Biochemist: A tyrosine lies at the heart of a patch of strands on our target, the KOW domain-containing protein from Jimgerdemannia flammicorona.

The target sequence is: MHGLKVRVIRHRRTVTPYKDGIHDKHKGQVLRVDNSRRTCCVQLLEGRLSVLKSISWDHLEPVQPRKYEKVKVIKGEFRGRLGELCWTNENDGLVRFMETSEYKFVNMVDLAKYLGNKM

The starting nanobody is: EVQLLESGGGLVQPGGSLRLSCAASGRIPKNNAMAWFRQAPGKERELVSEIFSSGLINYADSVKGRFTISRDNSKNTLYLQMNSLKPEDTAVYYCNALQFYNRRLWRYWGQGTLVTVSS

Modelled complex:
Amino acid sequence: MHGLKVRVIRHRRTVTPYKDGIHDKHKGQVLRVDNSRRTCCVQLLEGRLSVLKSISWDHLEPVQPRKYEKVKVIKGEFRGRLGELCWTNENDGLVRFMETSEYKFVNMVDLAKYLGNKM
Amino acid sequence: EVQLLESGGGLVQPGGSLRLSCAASGRIPKNNAMAWFRQAPGKERELVSEIFSSGLINYADSVKGRFTISRDNSKNTLYLQMNSLKPEDTAVYYCNALQFYNRRLWRYWGQGTLVTVSS
């Protein structure tokens, strides 16, 4: 999750809002990940612009990238790889992977917008 | 199938300029990219620059600010303007076409043109 652009959502299982819903649907950048607690530190980029110091993964969903944006593969064969979204037709994305310069088609639902600095 | 013919290579002094051309003939689908790669003696072929039919342009870090890629769609010709040339730019430069349709990729290569940067 590090570096992803995310949206604050109601809890995936309980449907309860995060902090009474004051940040619902607002987008932010994941700054840090705590794997043992399954939480993130998120800098909001909308709304109150707060830093959410410890928000559960279950309150976050990835933002889908647009073409020409940096991406991370979050599911499937290429999970964890970084690249650039070079072309898309809604369902399919052509990604050039950063480390290998290879081009591969990836399902758009398996891509997340990446705001980190590793590219 | 597409055929690629490079021209414009030669011998130039450090700090000089060259303009490479690549004439493409044959069928060129709407979804495509063209690129310049180079290969120096004893090294692997590396991407120099690419331009997608969508308008996306990328450069290798080593050439940013010195090289400019462009294409003339009316002539199906790819160009590389190379300025402030360095001895490290000495290589065979290859034109490359990437075509993609229905999640399939095709790559085509020219024969290359030699660029030598030497005092």

How do they meet?

Structural biologist: Every structure and binding effect here is predicted, not measured. Numbering runs sequentially along each chain. That tyrosine is target Tyr103, and the binder's CDR2 and CDR3 loops gather around it. Binder Glu50 hydrogen-bonds to it and forms a salt bridge with target Arg96.

Biochemist: In the binder, is Gly55 to Glu with Leu105 to Ile beneficial, detrimental or neutral?

Structural biologist: Beneficial, by prediction, so this becomes the incumbent, the design we build on. In CDR3, Ile105 keeps leucine's contacts with target Leu94, Tyr103 and Phe105 and adds Lys104, while binder Arg103 gains a hydrogen bond to target Asn107. CDR2 position 55 makes no steady contact before or after. Isoleucine's branching may fit better, but neither mutation is isolated.

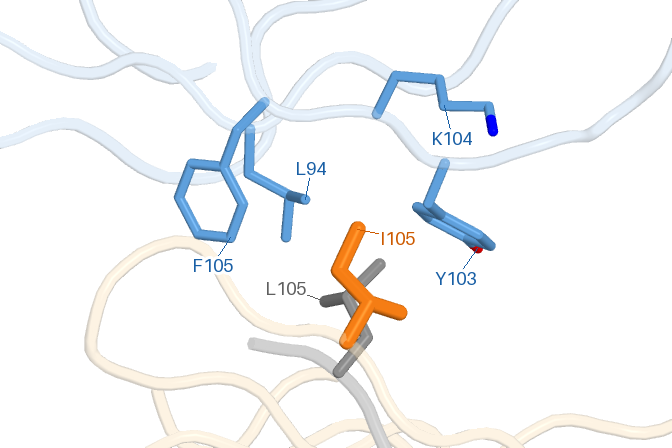
Binder Leu105 to Ile, old side chain gray and new orange, with target Leu94, Tyr103, Lys104 and Phe105 in blue. Throughout, dashed lines are the polar contacts of just the one model drawn; only those that persist from model to model count as bonds in the text.

Biochemist: Would ordering Leu98 to Phe with Ile105 to Arg give me a better binder?

Structural biologist: No, a far worse one is predicted. Both original CDR3 residues rest against target Tyr103. The variant has no reliable pose, so I can only infer that extra bulk or charge suits this hydrophobic patch poorly.

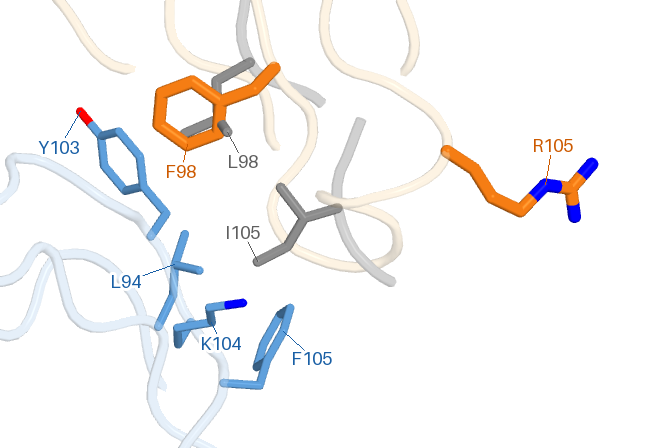
Binder Ile105 to Arg and Leu98 to Phe, overlaid on the earlier pose near target Leu94, Tyr103 and Phe105.

Biochemist: Does Arg103 to Pro with Ile105 to Gln bind more tightly than the incumbent?

Structural biologist: No; modelled binding is far weaker, and placement is uncertain. Proline cannot reproduce the CDR3 arginine's salt bridge to target Asp92 and may distort the loop, while glutamine brings a polar group to a greasy contact.

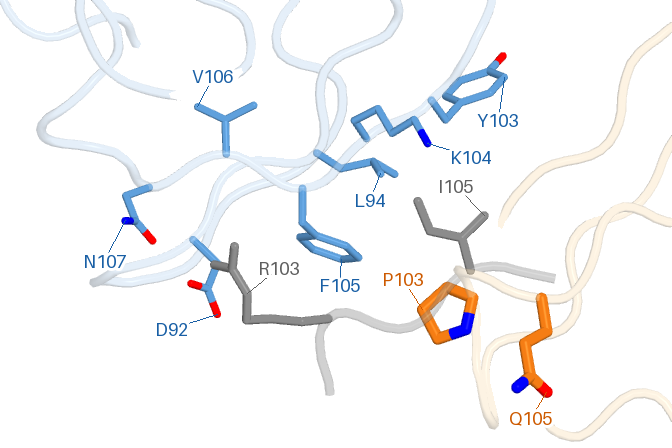
Binder Arg103 to Pro and Ile105 to Gln, overlaid on the earlier pose near target Asp92, Phe105 and Asn107.

Biochemist: After Ser54 to Asp and Arg107 to Asp, does it bind more or less avidly?

Structural biologist: Much less avidly, the prediction says, with no dependable pose. In the incumbent, CDR2 Ser54 hydrogen-bonds to target Tyr68 and CDR3 Arg107 lies against target Tyr103. Short carboxylates may be costly to desolvate beside those rings.

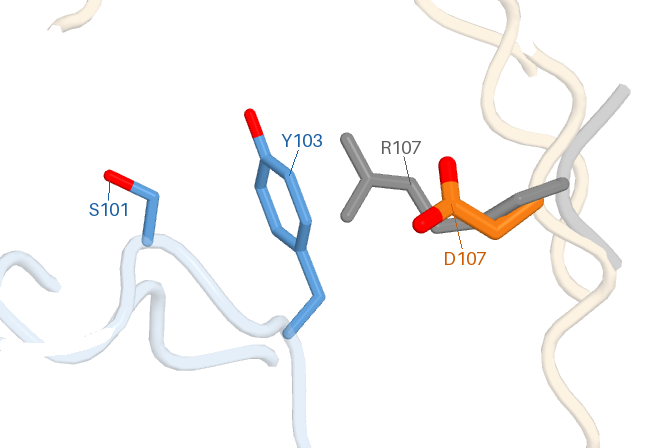
Binder Arg107 to Asp, with target Ser101 and Tyr103.

Biochemist: How would you label Glu50 to Met, Ser54 to Val and Arg103 to Trp together?

Structural biologist: Strongly detrimental, as computed. The new contacts are unresolved, but these replacements cannot form the salt bridges to target Arg96 and Asp92 or serine's hydrogen bond to target Tyr68. Hydrophobic bulk probably substitutes poorly for that polar pairing.

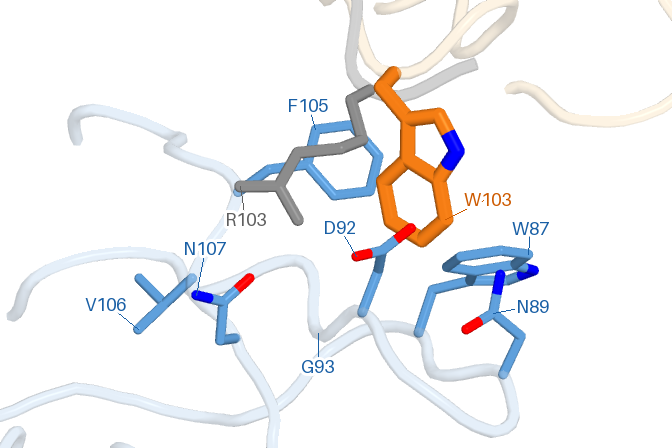
Binder Arg103 to Trp, overlaid on the earlier pose near target Trp87, Asp92 and Phe105.

Biochemist: Would Phe52 to Met with Leu56 to Trp be a better binder to order?

Structural biologist: No, expect a much worse one. In the incumbent's CDR2, Phe52 touches target Cys86 and Leu56 touches target Tyr68. Losing one ring and adding a larger one nearby may spoil the fit, though no trustworthy pose shows how.

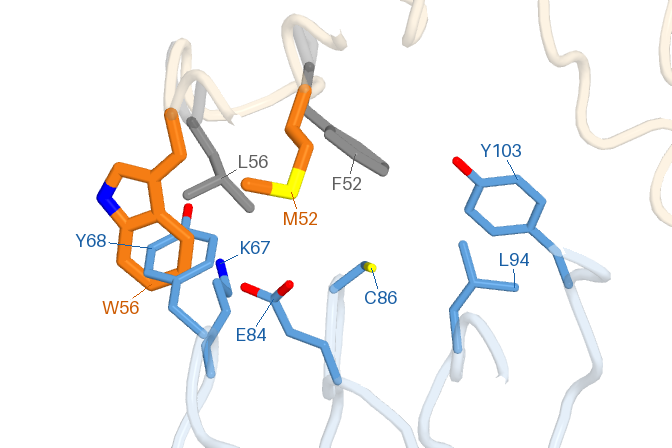
Binder Leu56 to Trp and Phe52 to Met, overlaid on the earlier pose near target Tyr68 and Cys86.

Biochemist: Is binding tighter with Leu56 to Met and Arg103 to Tyr?

Structural biologist: No; it is predicted to be far weaker, without a settled pose. Tyrosine lacks the charge that pairs with target Asp92, and flexible methionine may sit less snugly than leucine against target Tyr68.

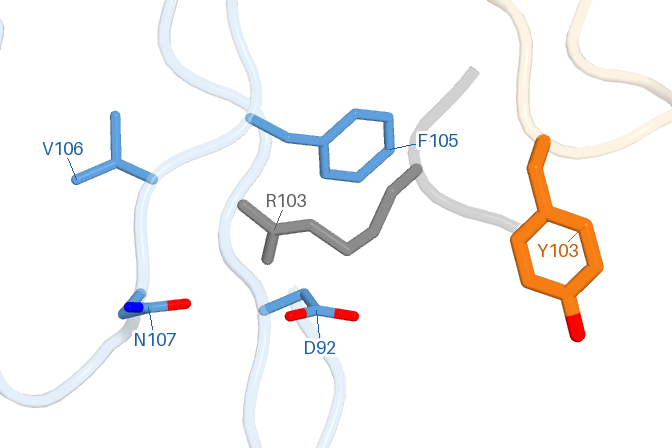
Binder Arg103 to Tyr, overlaid on the earlier pose near target Asp92, Phe105 and Asn107.

Biochemist: Do Ser54 to Gly, Phe100 to Asp and Arg104 to Gln make binding more or less avid?

Structural biologist: Far less avid in the model, which cannot place the variant confidently. CDR3 Phe100 normally nestles against target Trp87, Leu94 and Phe105, an unlikely home for aspartate. Glycine also removes the hydroxyl that bonds to target Tyr68, whereas binder Arg104 only grazes target Phe105.

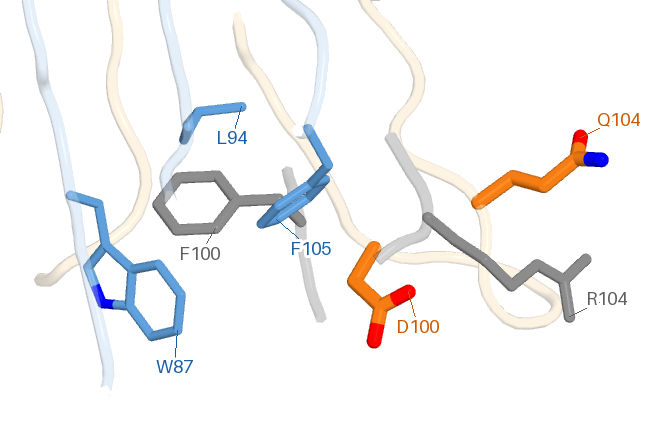
Binder Phe100 to Asp and Arg104 to Gln, overlaid on the earlier pose near target Trp87, Leu94 and Phe105.

Biochemist: Which label fits Asn31 to Asp, Leu98 to Asn and Phe100 to Asp?

Structural biologist: Severely detrimental, by prediction, with no clear pose. CDR1 Asn31 only brushes target Trp87, so I suspect the loss of hydrophobic packing at binder positions 98 and 100, though the effects are not separated.

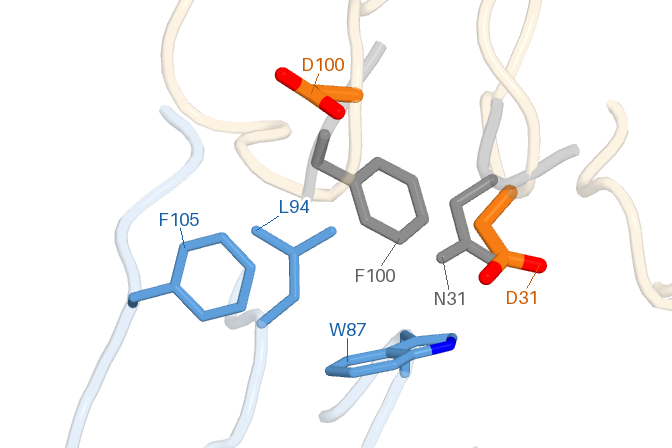
Binder Phe100 to Asp and Asn31 to Asp, overlaid on the earlier pose near target Trp87, Leu94 and Phe105.

Biochemist: Would I get a better binder from Phe52 to Tyr, Leu56 to Tyr and Arg103 to Met?

Structural biologist: No, a far worse one, as modelled. The tyrosines might crowd the contacts with target Cys86 and Tyr68, and methionine cannot form a salt bridge with target Asp92. Without a credible pose, that remains conjecture.

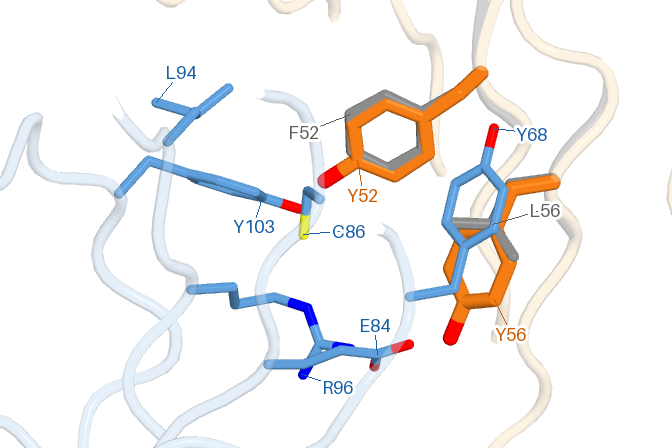
Binder Phe52 to Tyr and Leu56 to Tyr, overlaid on the earlier pose near target Tyr68, Cys86 and Tyr103.

Biochemist: Does Leu98 to Phe with Phe100 to Asp hold the target more tightly?

Structural biologist: No; computed binding is far weaker, and the geometry is uncertain. A new ring near target Tyr103 apparently cannot make up for losing the one against target Trp87, and may itself be too large.

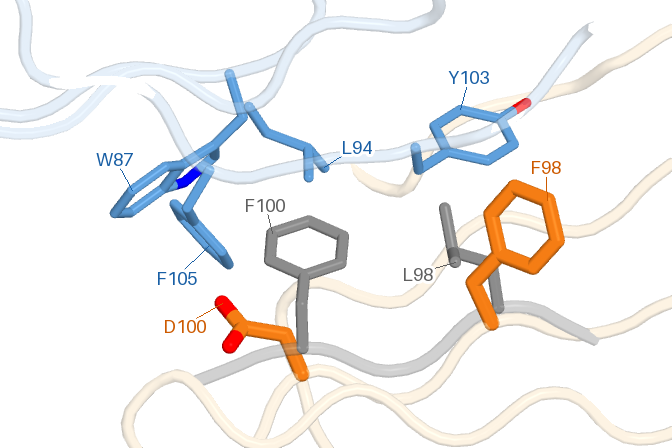
Binder Phe100 to Asp and Leu98 to Phe, overlaid on the earlier pose near target Trp87, Tyr103 and Phe105.

Biochemist: After Asn58 to Trp, Asn102 to Gly and Trp106 to Arg, is binding more or less avid?

Structural biologist: More avid, the model suggests, and all three mutations enter the incumbent. CDR2 Asn58 scarcely reaches target Glu84 and Arg96; tryptophan lies against both and Cys86, and hydrogen-bonds to Glu84. In CDR3, Gly102 just begins to touch target Phe105, and position 106 still lacks a steady contact.

Binder Asn31, Glu50 and Phe52 gain packing against target Trp87, Tyr103 and Leu94, respectively. Binder Arg103, Ile105 and Arg107 lose their respective contacts with target Asn107, Lys104 and Tyr103. The broad indole plausibly helps, but its share is unknown.

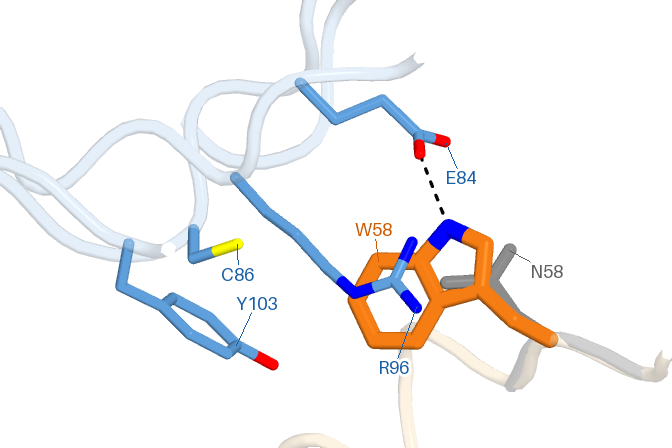
Binder Asn58 to Trp, with the old binder overlaid on the new pose near target Glu84, Cys86 and Arg96.

Biochemist: Is Asn31 to Asp with Gln99 to Ile beneficial, detrimental or neutral?

Structural biologist: Predicted beneficial, so both carry forward. Asp31 keeps the packing against target Trp87 and adds a hydrogen bond, presumably accepting it from the indole NH. CDR3 position 99 has no steady contact either way, and binder Ile105 loses touch with target Leu94. Either mutation could contribute, and Asp31's earlier poor showing probably reflects its companions.

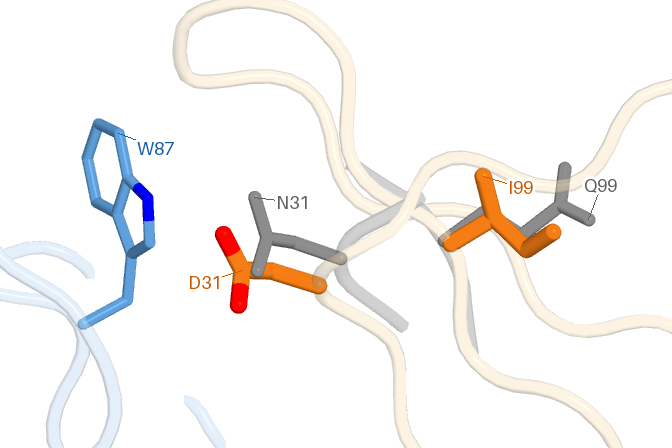
Binder Asn31 to Asp and Gln99 to Ile, with target Trp87.

Biochemist: Would ordering Phe52 to Trp with Leu98 to Val improve on what I have now?

Structural biologist: No, the prediction is a far worse binder. Trp52 still meets target Cys86, Leu94 and Tyr103, and Val98 still meets target Tyr103. Binder Trp58 loses its contact with target Cys86, but the contacts hardly explain so large a drop.

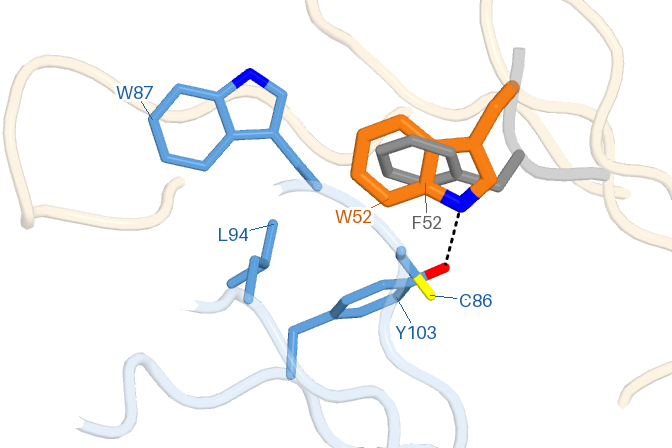
Binder Phe52 to Trp, with target Cys86, Trp87, Leu94 and Tyr103.

Biochemist: Does Ala33 to Ile with Phe100 to Glu bind more tightly than the incumbent?

Structural biologist: No; expected binding is far weaker, with no convincing pose. Glutamate, like aspartate, would put charge against target Trp87, Leu94 and Phe105. CDR1 Ala33 lightly touches target Tyr103, where isoleucine might not fit.

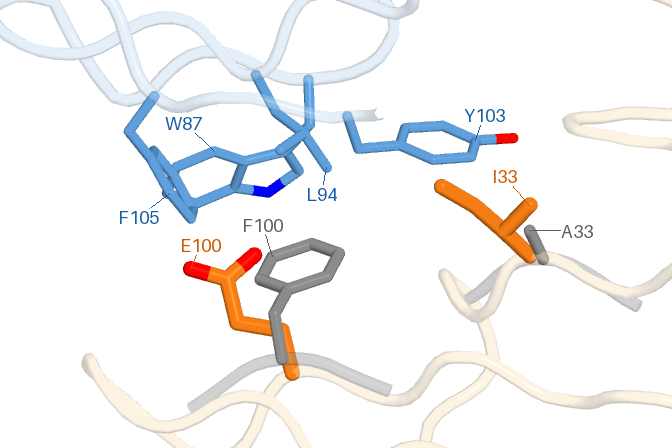
Binder Phe100 to Glu and Ala33 to Ile, overlaid on the earlier pose near target Trp87, Tyr103 and Phe105.

Biochemist: With Trp58 to Thr and Ile105 to Leu, does it bind more or less avidly?

Structural biologist: Much less avidly, by prediction. Threonine loses tryptophan's contacts with target Glu84, Cys86 and Arg96. Leu105 regains target Leu94, and binder Arg103 again hydrogen-bonds to target Asn107, so the missing indole seems the likelier cause, though leucine may contribute.

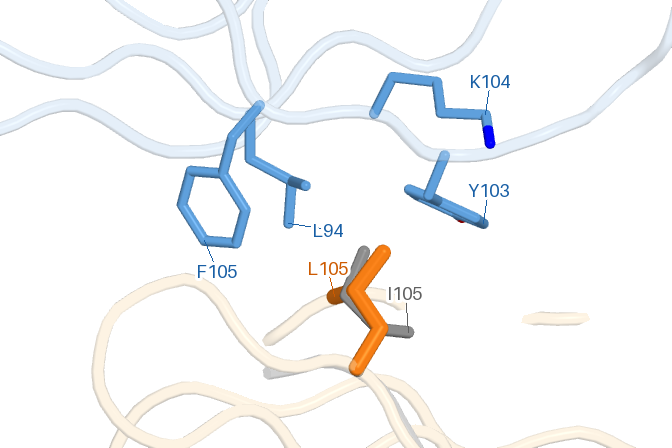
Binder Ile105 to Leu, with target Leu94, Tyr103, Lys104 and Phe105.

Biochemist: Which design comes out best overall?

Structural biologist: The incumbent, with Asn31 to Asp, Gly55 to Glu, Asn58 to Trp, Gln99 to Ile, Asn102 to Gly, Leu105 to Ile and Trp106 to Arg. Its interface is confidently modelled, and its predicted binding is far better than the starting design's.

Its sequence is: EVQLLESGGGLVQPGGSLRLSCAASGRIPKDNAMAWFRQAPGKERELVSEIFSSELIWYADSVKGRFTISRDNSKNTLYLQMNSLKPEDTAVYYCNALIFYGRRIRRYWGQGTLVTVSS

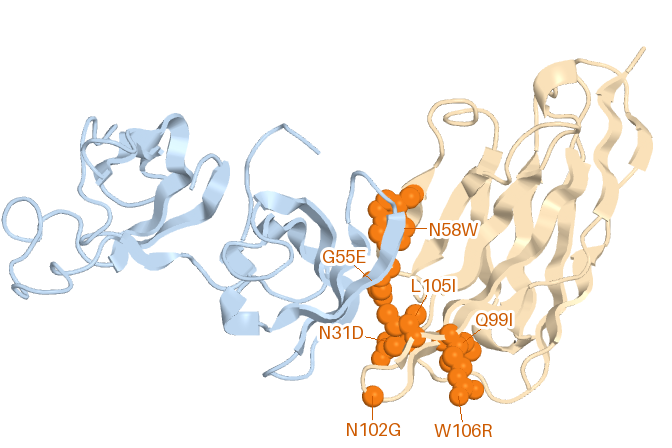
The whole final complex, target pale blue and binder pale orange, with side chains that differ from the start as orange spheres.

Biochemist: So what does this target want from a binder?

Structural biologist: The predictions favor a hydrophobic centre with matched polar partners around it. Binder Phe100 covers target Trp87, Leu94 and Phe105, while binder Phe52, Leu98 and Ile105 surround target Tyr103. Binder Glu55 and Leu56 lie against target Tyr68, and a large aromatic at binder position 58 spans target Glu84, Cys86 and Arg96. For the polar partners, they favor binder Glu50 facing target Arg96, binder Arg103 facing target Asp92, and an acceptor such as binder Asp31 beside target Trp87.

They disfavor designs with an acid at binder position 100, polar residues at 105, uncharged replacements at 50 or 103, or resized side chains at 52, 56 and 98. Because the mutations always come in groups, each of these preferences remains an inference.